Nanobody variants against a BolA family transcriptional regulator

The nanobody covers a mostly helical, largely hydrophobic surface on a BolA family transcriptional regulator from Hyphomicrobiales, with accessible backbone groups and a few polar side chains. Structures and outcomes here all come from prediction, and none is measured.

Target sequence: MSLQSRIETKLTAAFSPERLVVVNESHLHAGHHPDIDGTGETHMRVRIVSSAFIGMSRIARHRAINEILKSEIDAGLHALAIEPAVPGETTRW

Starting nanobody: QLQLVESGGGLVQAGGSMRLSCAASRNADFFSMGWHRQAPGKQRELVAKIVGENIIYADSVKGRFTISRDNTKNTVYLQMNSLKVEDTAVYYCAAFSVEDAEEYWGQGTQVTVSS

Numbering is sequential along each chain and follows no antibody scheme. The binder's CDR1 lies against target Ala13, Ala14, Phe15 and Ile68. CDR2 extends to target Ser16, Ala52 and Ile54, and CDR3 to target Lys10 and Glu67. Each variant mutates the incumbent, the best nanobody so far.

1. Serine 32 to methionine replaces a CDR1 residue that hydrogen-bonds to the backbone of target Ala13. The variant underperforms badly in silico and is dropped. No reliable complex emerges, perhaps because methionine is too long to sit so near the helix.

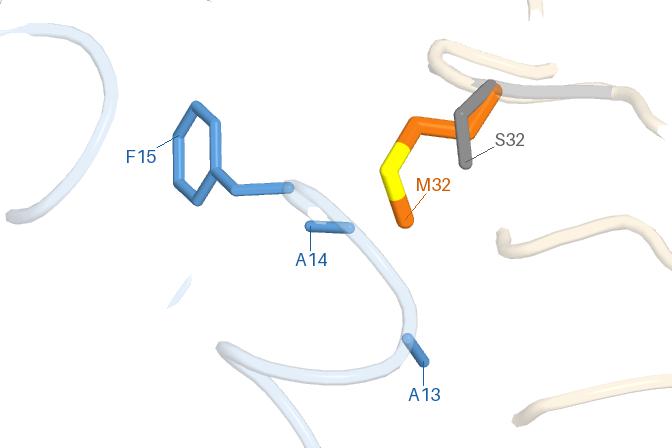
Serine 32 to methionine is overlaid on the incumbent's pose near target Ala13, Ala14 and Phe15, with the old side chain gray, the new one orange and target residues blue. Each close-up shows one of several predicted models, with close polar atoms joined by dashes; the text follows the consensus of the predictions, so the two can differ.

2. Asparagine 54 to isoleucine accompanies phenylalanine 96 to tryptophan. The asparagine hydrogen-bonds to the backbone of target Ala52 and Ile54, while the phenylalanine rests on target Lys10, Ala13, Ala14 and Ile68. Predicted binding is far weaker, and the binder's placement is uncertain. Lost hydrogen bonds, an oversized ring or both could be responsible.

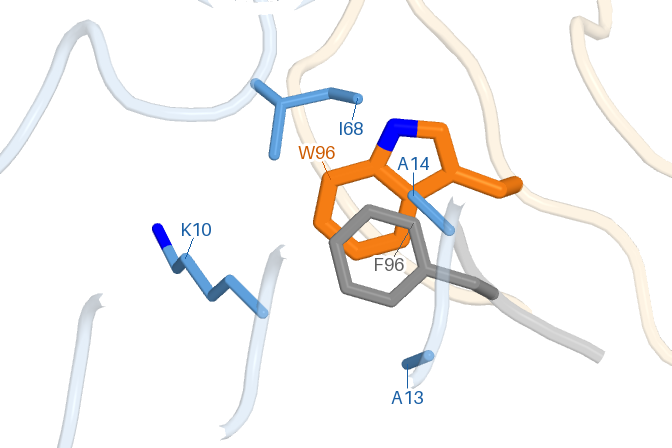
Phenylalanine 96 to tryptophan is shown with target Lys10, Ala13, Ala14 and Ile68.

3. Isoleucine 56 to proline alters a CDR2 residue that grazes target Phe15, Ser16 and Ser50 through Ala52. This is expected to be a much weaker binder. It finds no convincing position, possibly because proline distorts the backbone supporting CDR2.

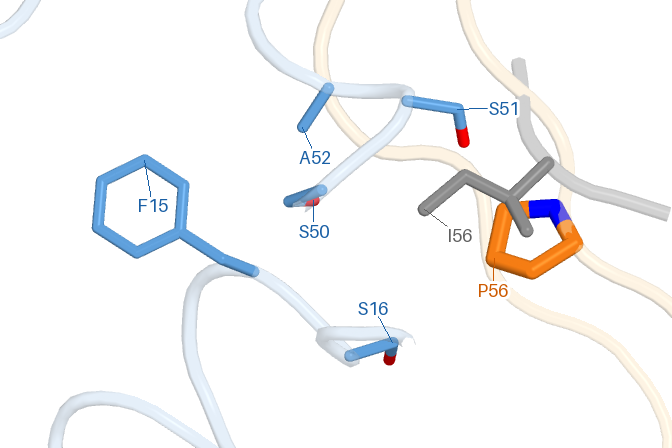
Isoleucine 56 to proline appears beside target Phe15, Ser16 and Ser50 through Ala52.

4. Valine 98 to arginine and glutamate 99 to serine change CDR3. The valine touches target Glu67 and Ile68, and the glutamate has no consistent partner. The modelled interface improves greatly, making this variant the incumbent. Arg98 forms a salt bridge with target Glu67, and the backbone of binder Ala101 hydrogen-bonds to target Lys10. Binder Ser32 loses its hydrogen bond, and binder Val51 leaves target Phe15. A more positive loop plausibly suits the target's glutamate, though neither mutation can be credited alone.

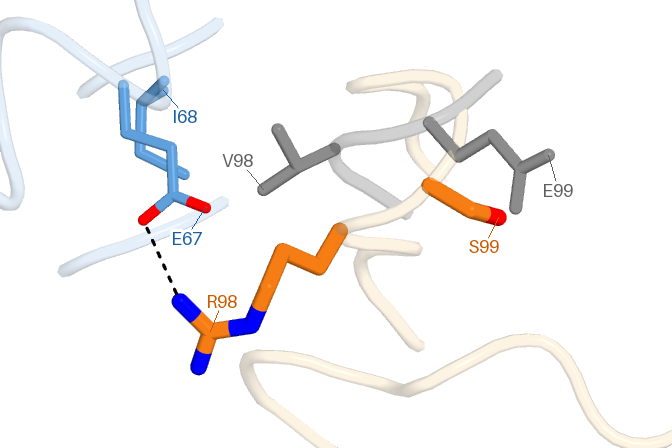
Valine 98 to arginine and glutamate 99 to serine are shown with target Glu67 and Ile68.

5. Phenylalanine 31 to tryptophan is paired with lysine 49 to leucine. The ring sits against target Ala14, Phe15 and Ile68, and the lysine hydrogen-bonds to target Ser16 and the Ala13 backbone. The pair heavily underperforms the incumbent in silico, giving no dependable pose. Leucine's side chain cannot make those bonds, and tryptophan may crowd the patch.

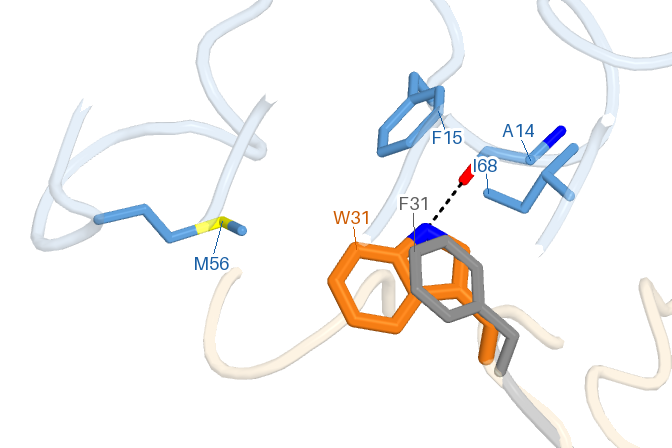
Phenylalanine 31 to tryptophan appears among target Ala14, Phe15, Met56 and Ile68.

6. Serine 32 to tyrosine comes with arginine 98 to lysine. The serine now only brushes target Ala13 and Ala14, while the arginine pairs with target Glu67. Predicted binding is much weaker, with the complex unresolved. Lysine keeps the charge, so tyrosine's bulk is a reasonable suspect, but the effects are not separated.

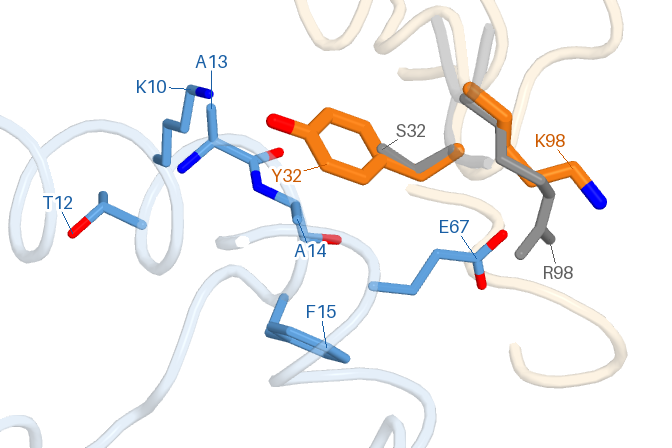
Serine 32 to tyrosine and arginine 98 to lysine are overlaid on the incumbent's pose near target Ala13, Ala14 and Glu67.

7. Phenylalanine 96 to histidine changes the ring lying on target Lys10, Ala13, Ala14 and Ile68. A far weaker binder is expected, and no trustworthy arrangement results. The smaller, more polar ring is probably a poor match for this nonpolar surface.

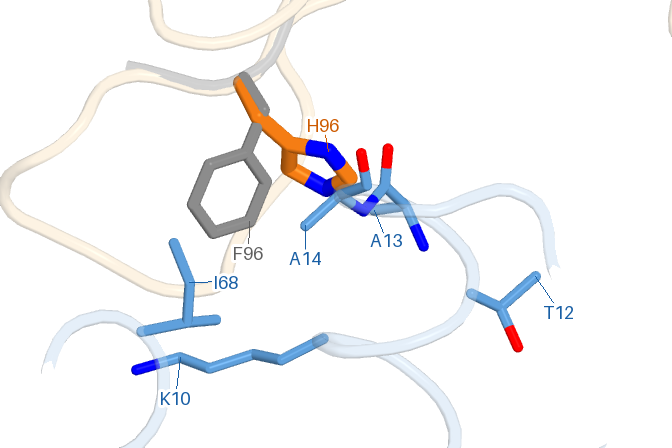
Phenylalanine 96 to histidine is overlaid on the incumbent's pose beside target Lys10, Ala13, Ala14 and Ile68.

8. Isoleucine 56 to valine trims the side chain skimming target Phe15, Ser16 and Ser50 through Ala52. The modelled interface deteriorates sharply. Val56 settles against target Ala52, and binder Ser32 and Val51 recover their starting contacts, but binder Ala101 loses its bond to target Lys10. These modest shifts do not explain so large a decline.

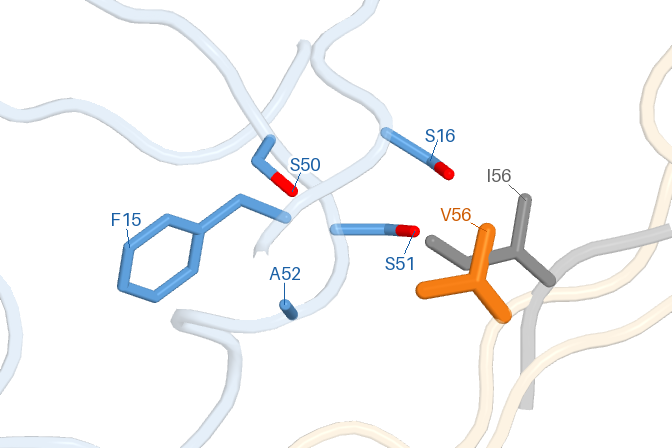
Isoleucine 56 to valine is shown with target Phe15, Ser16 and Ser50 through Ala52.

9. Lysine 49 to arginine exchanges the residue bonded to target Ser16 and the Ala13 backbone. Predicted binding is weaker. Arg49 keeps the backbone bond but gives up Ser16. Binder Ser32 and Val51 regain their starting contacts, while CDR3 loses its salt bridge and its bond to target Lys10. The broader charged group may shift how the nanobody sits.

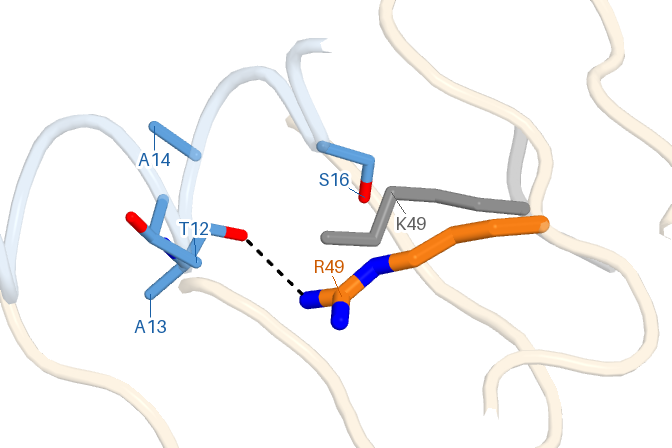
Lysine 49 to arginine appears beside target Thr12, Ala13, Ala14 and Ser16.

10. Glutamate 103 to valine changes a CDR3 residue resting on target Ala13. In silico, the variant underperforms by a wide margin. Val103 still touches that alanine, but binder Phe96 no longer does, and binder Val51 returns to target Phe15. The branched side chain may displace Phe96, although the contacts offer only a partial explanation.

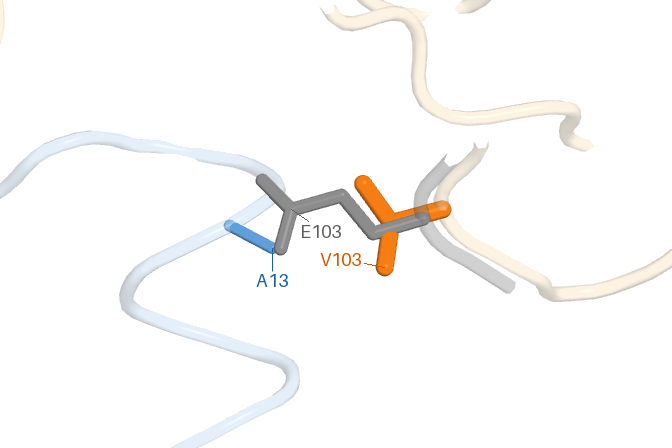
Glutamate 103 to valine is shown with target Ala13.

11. Phenylalanine 31 to alanine takes the ring away from target Ala14, Phe15 and Ile68. Predicted binding is far weaker, and the nanobody cannot be placed reliably. A methyl group probably leaves too much of this hydrophobic patch uncovered.

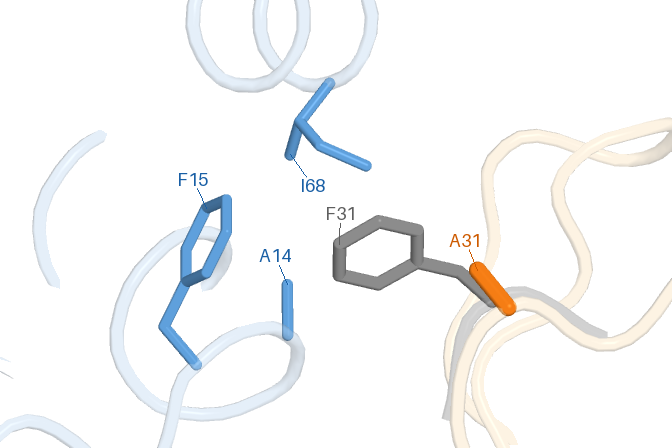
Phenylalanine 31 to alanine is overlaid on the incumbent's pose near target Ala14, Phe15 and Ile68.

12. Asparagine 54 to threonine replaces the residue bonded to the backbone of target Ala52 and Ile54. The modelled interface deteriorates greatly. Thr54 holds on to target Ala52 but loses target Ile54, suggesting that the longer amide is needed to span both. Binder Ala101 also releases target Lys10, while binder Val51 regains target Phe15.

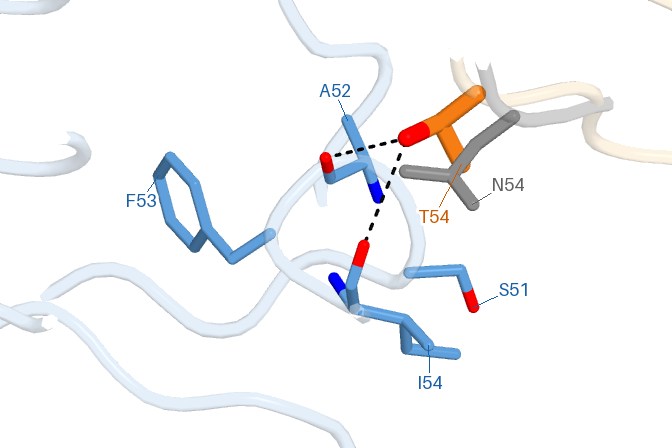
Asparagine 54 to threonine appears beside target Ser51, Ala52, Phe53 and Ile54.

13. Valine 51 to aspartate changes a CDR2 side chain lying against target Ala52. The variant is expected to be a much weaker binder and has no well-defined pose. Burying a carboxylate against a nonpolar surface is the likely cost.

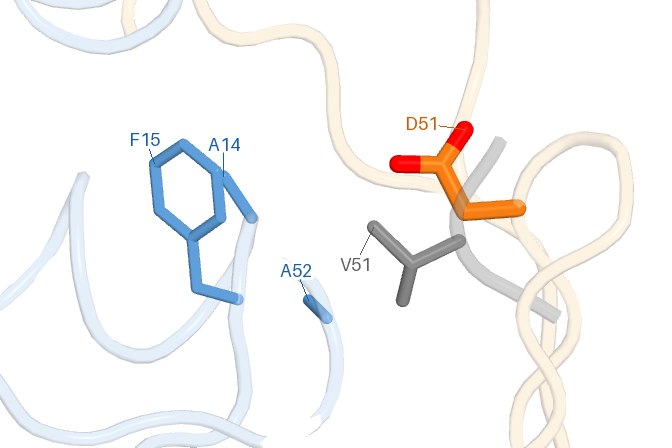
Valine 51 to aspartate is overlaid on the incumbent's pose near target Ala14, Phe15 and Ala52.

14. Serine 32 to alanine joins glutamate 53 to glycine. The serine lightly contacts target Ala13 and Ala14, and the glutamate makes no lasting contact. This variant underperforms in silico. Ala32 meets target Ala14 and binder Val51 meets target Phe15, but binder Lys49 fits less closely against target Ser16. Either the missing hydroxyl or a looser CDR2 could matter.

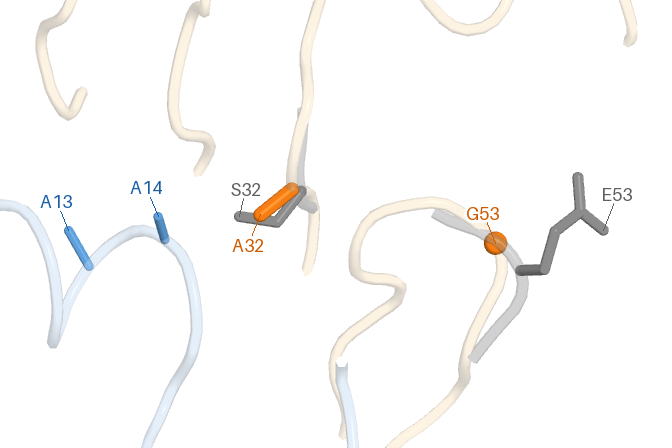
Serine 32 to alanine and glutamate 53 to glycine are shown with target Ala13 and Ala14.

15. Alanine 101 to tryptophan enlarges a CDR3 residue whose backbone hydrogen-bonds to target Lys10. Predicted binding is far stronger, and the variant becomes the incumbent. Trp101 lies across target Glu67 and Ile68 and hydrogen-bonds to the Glu67 backbone. Binder Ser32 and Lys49 gain bonds to the backbone of target Ala13 and Thr12, respectively, while binder Arg98 loses its contact and salt bridge with Glu67. The indole's broad surface and the added hydrogen bonds apparently outweigh that loss.

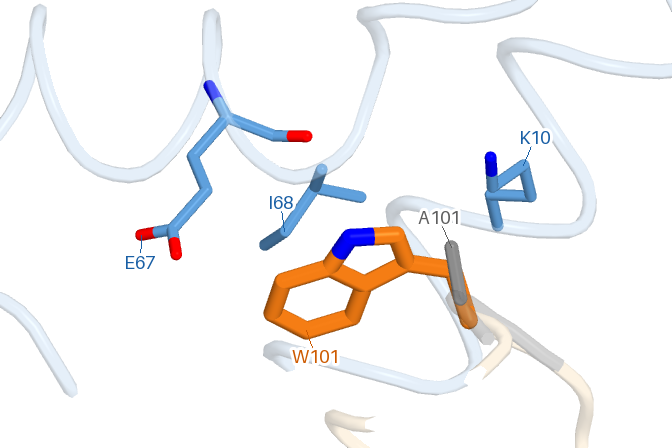
Alanine 101 to tryptophan appears beside target Lys10, Glu67 and Ile68.

16. Phenylalanine 31 to tyrosine and tryptophan 101 to tyrosine alter the rings flanking target Ile68. The first also covers target Ala14 and Phe15, and the second bonds to target Glu67. The variant greatly underperforms the new incumbent in silico. Both tyrosines preserve the packing and binder Arg98 recovers its salt bridge, but the bond to the Glu67 backbone disappears. That loss, or a buried hydroxyl on Tyr31, may be responsible.

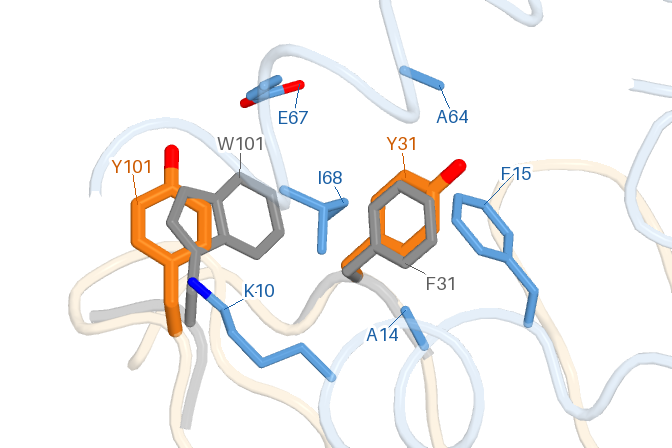
Phenylalanine 31 to tyrosine and tryptophan 101 to tyrosine are shown with target Ala14, Phe15, Glu67 and Ile68.

17. Glycine 52 to leucine accompanies tryptophan 101 to alanine. The glycine has no regular partner, whereas the tryptophan covers target Glu67 and Ile68. The modelled interface deteriorates severely. Leu52 only skims target Met56, and Ala101 scarcely reaches target Lys10 and Ile68. Binder Arg98 rejoins target Glu67 and binder Phe31 reaches target Ala64, but binder Ser32 and Lys49 lose their recently gained bonds. Removing the indole probably hurts, given variant 15, although leucine may contribute.

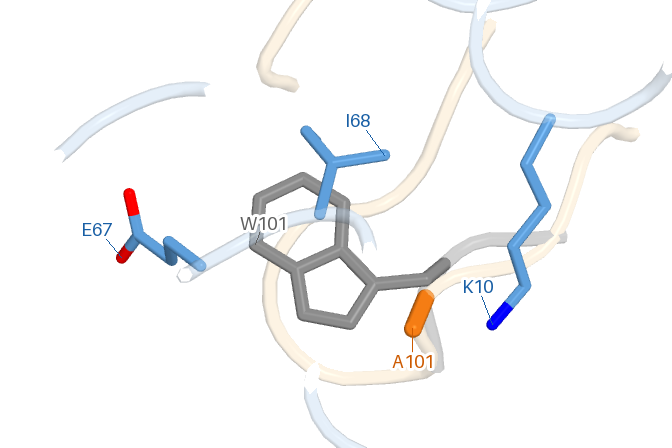
Tryptophan 101 to alanine appears beside target Lys10, Glu67 and Ile68.

The best design overall is variant 15, which carries valine 98 to arginine, glutamate 99 to serine and alanine 101 to tryptophan. Its interface is confidently modelled, and it is expected to be a far stronger binder than the starting nanobody.

Final nanobody: QLQLVESGGGLVQAGGSMRLSCAASRNADFFSMGWHRQAPGKQRELVAKIVGENIIYADSVKGRFTISRDNTKNTVYLQMNSLKVEDTAVYYCAAFSRSDWEEYWGQGTQVTVSS

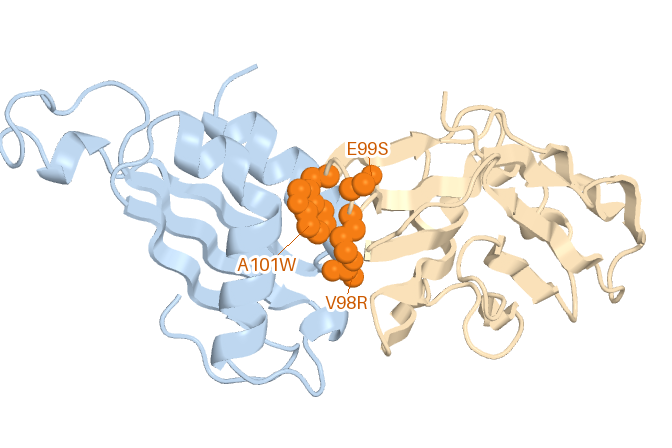
The final complex shows the target in pale blue and the binder in pale orange, with side chains that differ from the start as orange spheres.

For this target, the predictions favor an aromatic cluster of binder Phe31, Phe96 and Trp101 around target Ile68, with the phenylalanines also covering the helix at target Ala14. They also favor polar side chains that reach the target's backbone: binder Ser32 to Ala13 and Ala14, binder Asn54 to Ala52 and Ile54, and binder Lys49 to Thr12 and Ala13, alongside its bond to target Ser16. Binder Val51, Ile56 and Glu103 are best retained. Binder Arg98 and Ser99 are favored as a pair, although the best design lacks the salt bridge.

The predictions argue against bulk at binder position 32, a negative charge at 51, a small polar ring at 96 and removal of the rings at 31 or 101. Even arginine at 49, threonine at 54 and valine at 56 weaken predicted binding, which suggests that this surface selects for length and shape as well as chemical class.